Changing a minibinder against a DUF2004 domain protein

A glutamate lies one residue from the end of the target's chain, on a strand whose backbone is free to pair with a partner. Around it is a sheet surface of tyrosines, small hydrophobic side chains and scattered charges. The target is a DUF2004 domain-containing protein from Bacteroidota, possibly just one domain of it, and the binder is an 80-residue minibinder. Every structure and binding effect described here is predicted by computer, not measured in a laboratory.

Target sequence: MTIKHFEEIDLNNLSDYYSKEIKLNGNTVNVDLNFDSATLTESDVNNLNNVFNLLQDLLKNSLTWIQQDLRTGVDVQEYINFHLEDFFEEEPEEILVGTDKSLSNQDRFLQTLHVSRIGIYPSTKDNYVVMDYMTNEDLSNYILVINVKSDLNLNYITIES

Starting binder sequence: MKPPYVRIQPGDEDRLERLLALLEERGARLVDIEPEGSDEPSFRDFTFEASGLPVHIRVLSAALVRRFKAFAELLKEDAQ

The two are predicted to dock like this:
Amino acid sequence: MTIKHFEEIDLNNLSDYYSKEIKLNGNTVNVDLNFDSATLTESDVNNLNNVFNLLQDLLKNSLTWIQQDLRTGVDVQEYINFHLEDFFEEEPEEILVGTDKSLSNQDRFLQTLHVSRIGIYPSTKDNYVVMDYMTNEDLSNYILVINVKSDLNLNYITIES
Amino acid sequence: MKPPYVRIQPGDEDRLERLLALLEERGARLVDIEPEGSDEPSFRDFTFEASGLPVHIRVLSAALVRRFKAFAELLKEDAQ
């Protein structure tokens, strides 16, 4: 048995950390695996491969969760407002360049978001997948982080730097 | 906006050294580690308190989690 995209890994002698770039939907995404044991069970490998098999669905769902949080939560709204009202208040077009000008500035900001990193933590049931969304990385190092449970449902969203 | 978590992951060793030095200088104490227990060492959220304000640190590797736990023990000893 092997881990999809990481077929070279010796499953009988794991390192703590593996990382590679994968192209997803036209974006380069850093995917990393984070282990705290030298071996994996067959169930662990199956759960890891399930993430990769459902990766496109997870990407789509994470965008839906971001949009829902914008409507009914606080974290996405704070992330957007920090950038538009505090950080780029004087020049919002600087971070909104290339977006659809017929939309509100908040919806334009959503168009700037992309997944830059997906970290997988097989030992952590509640934070099994950690997805880093970024706006223009030349302009902001703040991360909108989507924390996903082992059942691939949303746990919570955080802002990190 | 609420303070973001300070993220520490592989490759952040210089940032980590500066952060630990700052926490020690400010007399920080550990308030919380989430999730609790030693079963999942590869991901932990540490909350320190420094000068009455919380500092939330997300640590995203087993080696760095072990280092933060060791640091927190040193802070506890210094407060004795």

That glutamate is the target's Glu160. In the starting design, the binder's Tyr5 makes backbone hydrogen bonds to its neighbours Ile159 and Ser161, while the binder's Arg7 and Arg58 form salt bridges with Glu160 itself. To one side, the binder's Phe43 and Leu60 rest against the target's Tyr121. Each mutant is built from the best design so far, the incumbent, and compared with it.

The first mutant combines V6Q, R7N, E40Y and L60Y. Here is the call: predicted binding is far down. No reliable bound arrangement emerges, so only the old contacts can guide us. Arg7, on the binder's first strand, pairs with the target's Asp132 and Glu160, and neutral asparagine cannot form those salt bridges. Tyrosine also adds bulk where the binder's Leu60 meets the target's Tyr121, whereas the binder's Val6 and Glu40 only graze the target. Any of the four could contribute, and the starting design stays.

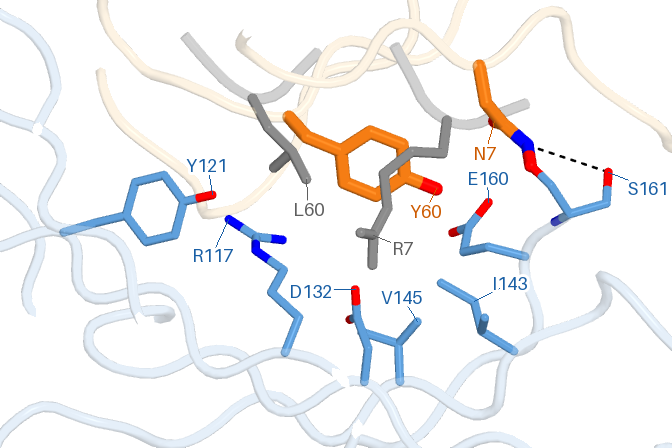
R7N and L60Y near the target's Tyr121, Asp132 and Glu160, with old side chains in gray, new ones in orange and target residues in blue. In every panel, a dashed line is a polar contact in that particular model; the text follows the consensus of the predictions, so the two can differ.

Next come K2R, D45Y, R58K and R66K. According to the prediction, they make the binder much worse at holding the target, and its placement becomes uncertain. Three of the replaced residues hardly reach the target. The exception is Arg58, on the binder's fourth strand, which hydrogen-bonds to the target's Asn147 and Tyr156 besides pairing with Glu160. Lysine keeps the charge but lacks arginine's broad, branched set of hydrogen-bond donors. That makes R58K a reasonable suspect, though it is not tested alone. The incumbent is unchanged.

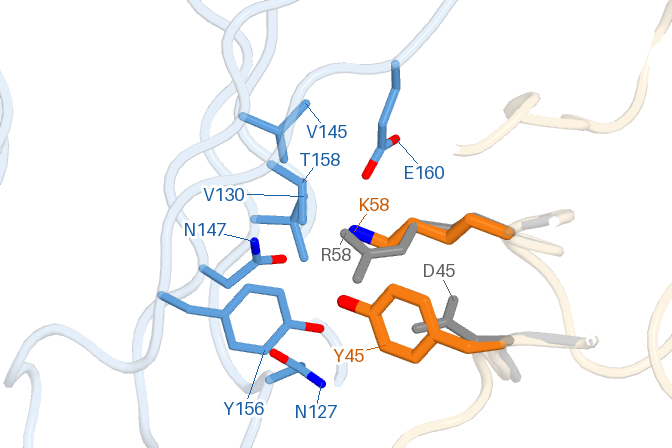
R58K and D45Y, with the mutant laid onto the earlier design's pose, near the target's Asn147, Tyr156 and Glu160.

Under P10H and R15K, the interface with the target is expected to become stronger. Both positions keep their partners. His10, in a binder loop, lies against the target's Tyr17 as proline did, and Lys15, in the binder's first helix, still hydrogen-bonds to the backbone of the target's Ser161. Elsewhere, the binder's Tyr5 gains contact with the target's Thr158, and its Phe43 with Thr124. The binder may be settling a little differently, but neither substitution can take the credit alone. Both are carried forward in the new incumbent.

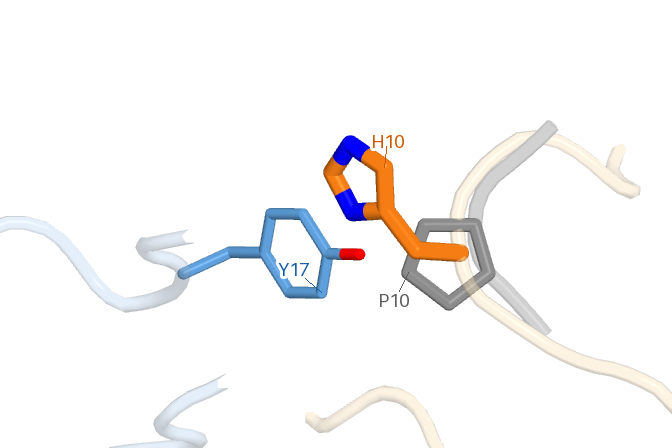
P10H beside the target's Tyr17.

For R58Y, the computed call is that binding is down. The binder's new tyrosine still hydrogen-bonds to the target's Tyr156 and touches Glu160, but the salt bridge and the bond to Asn147 are gone. The binder's Tyr5 also loses its packing against the target's Thr158 and Glu160, and Phe43 slips off the target's Tyr121. A neutral ring apparently cannot replace a charged group that ties several polar residues together. Arg58 stays.

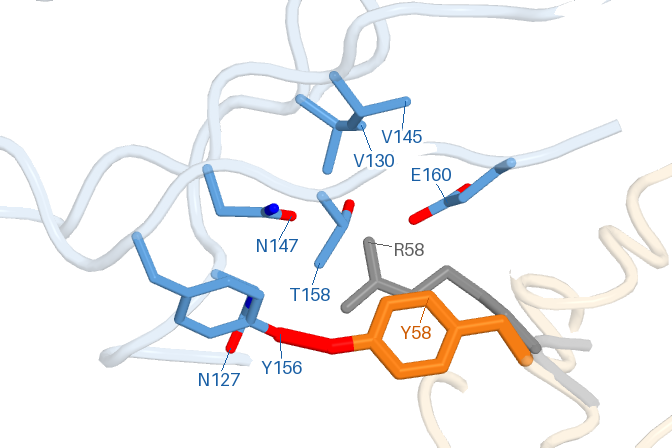
R58Y among the target's Asn147, Tyr156, Thr158 and Glu160.

The prediction for M1V, P4Y, R7W and P41R is a far poorer hold on the target, with no dependable model of the complex. In the incumbent, the binder's Met1 touches the target's Glu78 and Phe82, and its Pro4 sits against Tyr142, Ile159 and Glu160. Its Pro41 makes only glancing contact. Large aromatics at positions 4 and 7 might crowd the strand pairing, and tryptophan gives up the salt bridges of Arg7, but these effects cannot be separated. None of the four is kept.

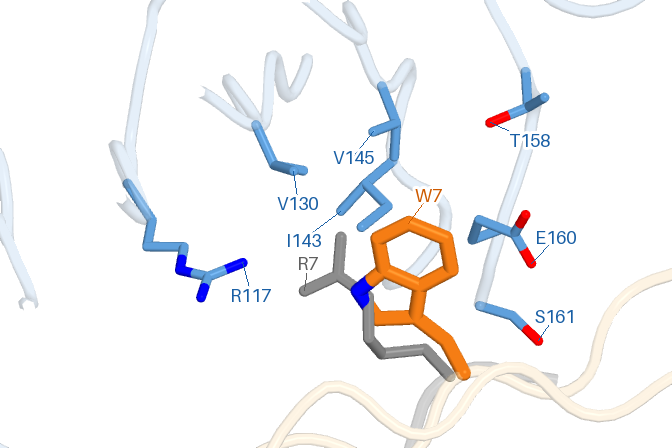
R7W near the target's Arg117, Ile143 and Glu160.

With Y5N, R7V, H10R and K15R, the modelled interface becomes much weaker, and the binder has no clear position on the target. Asparagine removes the ring that the binder's Tyr5 lays over the target's Thr158 and Glu160, and it generally favors strands less than tyrosine does. Valine at position 7 offers the nearby acids nothing polar. These strand changes seem likelier causes than H10R, beside the target's Tyr17, or K15R, which restores a starting residue. The incumbent stands.

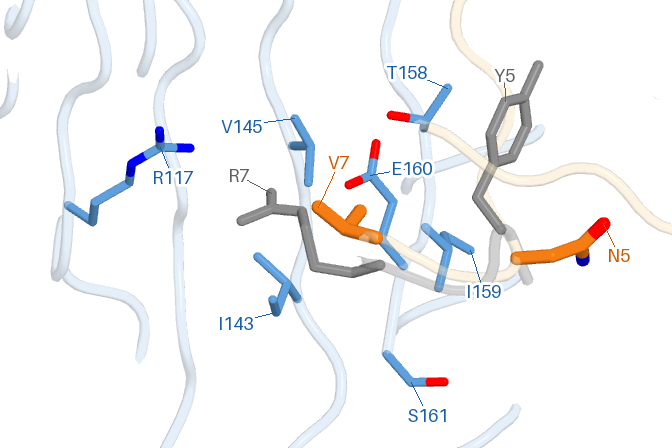
Y5N and R7V, with the mutant laid onto the earlier design's pose, along the target's Thr158, Ile159, Glu160 and Ser161.

Here is the call for M1F, R7H, P41A and F43L: predicted binding is flat. The binder's His7 lacks the salt bridges, yet it hydrogen-bonds to the target's Glu160, touches Ile143 and pairs its backbone with Ser161. It also removes a positive charge from beside the target's Arg117, which may offset the loss. The binder's Phe1 keeps only the target's Phe82, its Leu43 keeps only Tyr121, and its Ala41 stays peripheral. Arginine is thus not indispensable at position 7, at least in this company, but the tie leaves the incumbent in place.

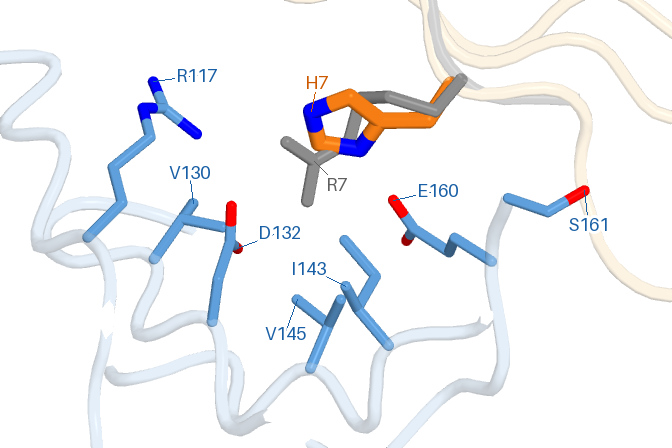
R7H among the target's Arg117, Asp132, Ile143 and Glu160.

According to the prediction, R58H makes the binder worse at holding the target. Histidine hydrogen-bonds to the target's Glu160, but it is shorter than arginine and mostly uncharged. The salt bridge goes, as do the bonds to the target's Asn147 and Tyr156, and the binder's Phe43 again leaves the target's Tyr121. Position 58 appears to need reach and charge as well as a hydrogen-bond donor. The incumbent keeps its arginine.

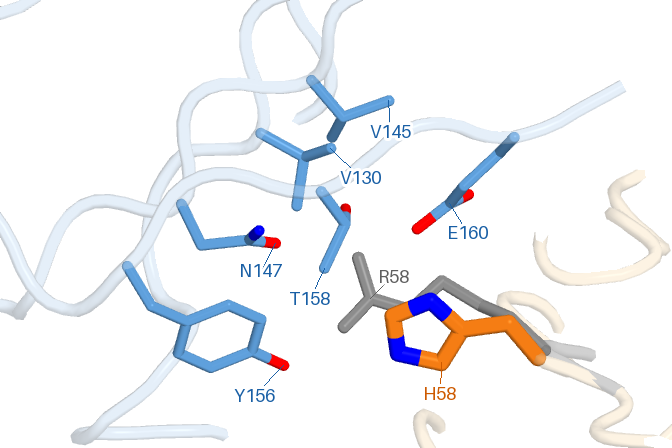
R58H near the target's Asn147, Tyr156 and Glu160.

Under K2L, the computed interface becomes neither stronger nor weaker. Lys2, in the binder's opening loop, only brushes the target's Asp75 and Glu78, and leucine only brushes Glu78. The binder's Met1 loses touch with the target's Phe82 at no evident cost. The lysine's charge probably contributes little at this edge. The substitution is not adopted.

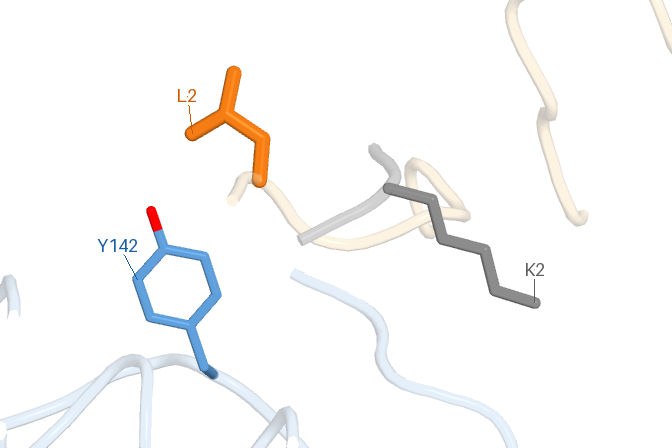
K2L, with the old binder laid onto the new pose and the target's Tyr142 drawn.

For Y5F, H10R, S42E and R58V together, the call is that predicted binding is down. Some contacts look attractive. The binder's Arg10 forms a salt bridge with the target's Asp16, and its Glu42 hydrogen-bonds to Thr124 and the backbone of Ser123, though close to the like-charged Asp36. However, the binder's Val58 has none of arginine's polar bonds, and its Phe5 keeps the backbone pairing but loses the packing on the target's Thr158 and Glu160. The binder's Met1 and Phe43 lose contacts too. The losses plausibly outweigh the gains, and the mutant is set aside.

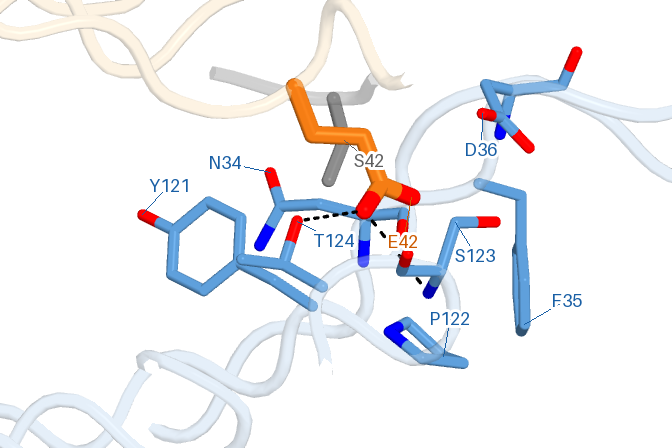
S42E beside the target's Asp36, Tyr121, Ser123 and Thr124.

Pairing F43L with R58Y is predicted to weaken the binder's hold. Here the binder's Tyr58 merely leans on the target's Glu160, with no hydrogen bonds, and its Leu43 touches Asn127 but neither Tyr121 nor Thr124. The binder's Tyr5 again loses its packing. Since R58Y alone is already unfavorable, leucine need not be the cause, but it does not rescue the design. The incumbent remains.

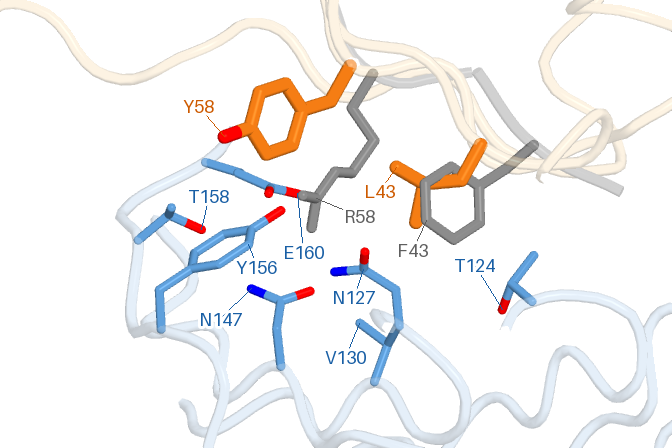
R58Y and F43L near the target's Thr124, Asn127, Tyr156 and Glu160.

Under S42D, R58D, L60A and R66N, the interface is expected to become far weaker, and no trustworthy complex emerges. Aspartate at binder position 58 would face the target's Glu160 with the same charge, turning attraction into repulsion. Alanine removes most of the side chain that meets the target's Tyr121. The binder's Ser42 touches the target's Asn34, and its Arg66 has no lasting partner. Charge reversal is the most obvious explanation, though it is not isolated. Nothing is carried forward.

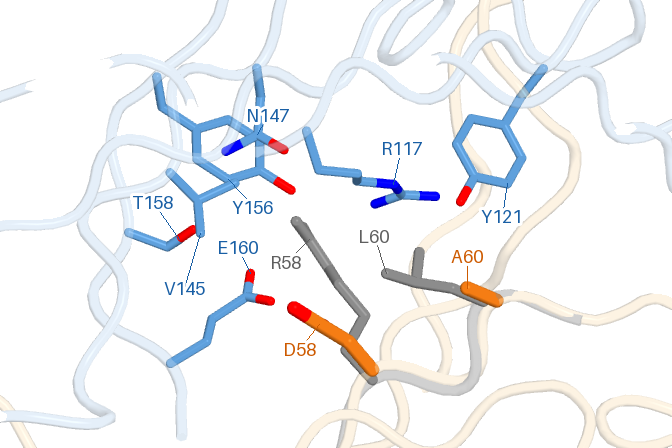
R58D and L60A, with the mutant laid onto the earlier design's pose, near the target's Tyr121, Asn147, Tyr156 and Glu160.

Here is the call for F43I: predicted binding is up. In this binder loop, isoleucine keeps phenylalanine's contacts with the target's Tyr121 and Thr124 and gives up Asn127, while the binder's Tyr5 loses touch with the target's Thr158. These contacts do not explain the gain. A compact side chain branched near the backbone may simply fit better, although leucine, never tested alone, brings no improvement in its mutants. Ile43 joins the incumbent.

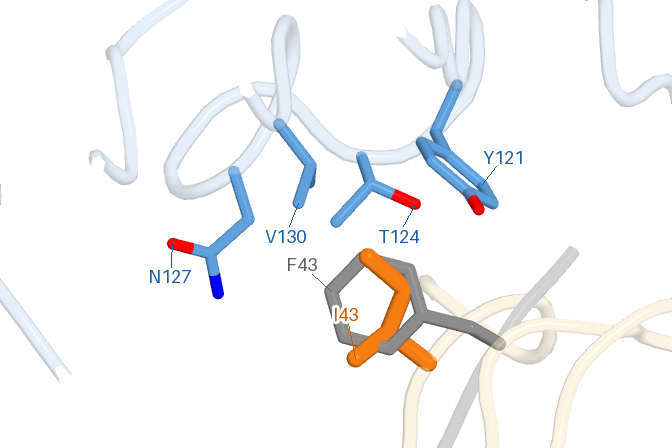
F43I against the target's Tyr121, Thr124, Asn127 and Val130.

According to the prediction, K2G, P4V, S51G and F68M make the binder better at holding the target. The backbone of the binder's Gly2 now hydrogen-bonds to the target's Glu78, perhaps helped by glycine's flexibility. The binder's Val4 keeps proline's contacts with the target's Tyr142 and Ile159, and valine suits the extended backbone leading into a strand. Positions 51 and 68 have no lasting target contact before or after. The binder's Arg7 gains packing with the target's Ile143 and its Leu60 with Val130, while its Arg58 loses some against Glu160. Credit belongs to the group, and all four enter the incumbent.

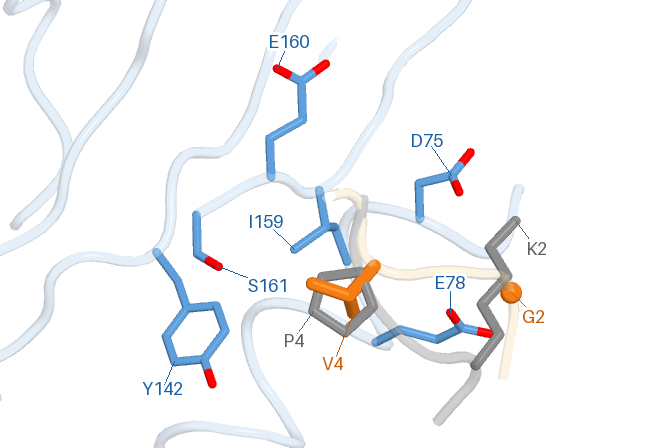
P4V and K2G near the target's Glu78, Tyr142 and Ile159.

With P41D, the modelled interface is neither stronger nor weaker. Pro41, in a binder loop, skims the target's Asp36, Ser123 and Thr124, and aspartate skims only Asp36. The two acids are probably too loosely associated to repel much. The binder's Arg7 loses its contact with the target's Ile143, and the incumbent is retained.

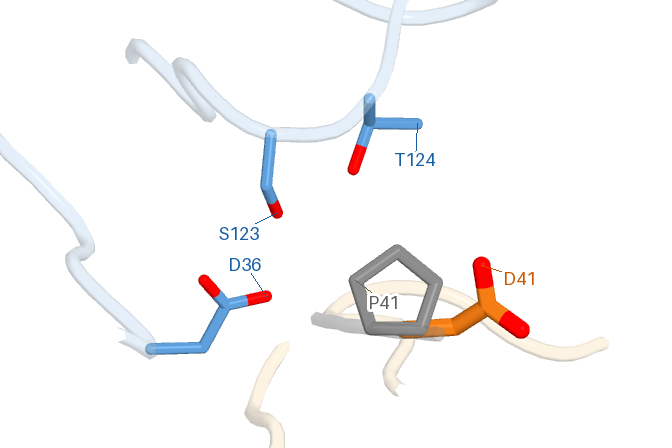
P41D beside the target's Asp36, Ser123 and Thr124.

The best design overall therefore carries K2G, P4V, P10H, R15K, F43I, S51G and F68M. It is predicted to bind far better than the starting design, and its interface is modelled with confidence.

Final binder sequence: MGPVYVRIQHGDEDKLERLLALLEERGARLVDIEPEGSDEPSIRDFTFEAGGLPVHIRVLSAALVRRMKAFAELLKEDAQ

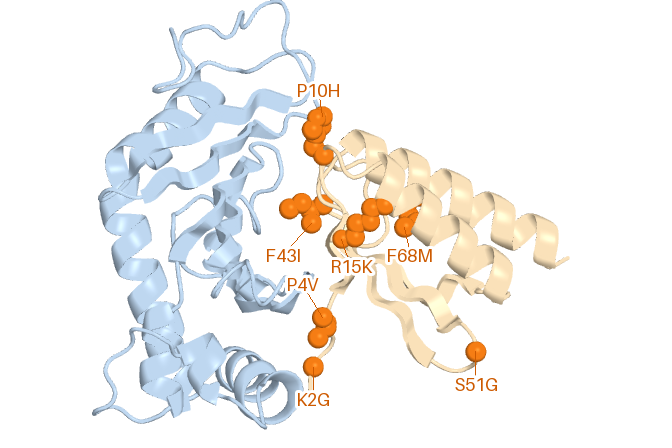
The whole final complex, with the target in pale blue, the binder in pale orange and the side chains that differ from the start as orange spheres.

The predictions favor a binder that pairs its first strand with the target's Ile159 and Ser161 and surrounds Glu160 with polar partners. The clearest preference is for arginine at binder position 58, where it forms a salt bridge with the target's Glu160 and, in the final design, hydrogen-bonds to Asn147, Tyr156 and Thr158. Every mutant that replaces it is predicted to bind less well. Binder position 7 appears to want a side chain that can bond to Glu160, with arginine retained and histidine tolerated in one combination. Tyrosine is the best-supported choice at position 5.

Around this centre, the predictions favor hydrophobic side chains of moderate size: binder Ile43 and Leu60 against the target's Tyr121, and binder Val4 against Tyr142 and Ile159. The binder's Gly2, His10 and Lys15 belong to favorable combinations, while positions 2 and 41 accept quite different residues with little predicted effect. The changes to avoid are neutral or acidic residues at position 58, combinations that leave position 7 unable to bond to the target's acids, and new peripheral contacts that come at the cost of the network around Glu160.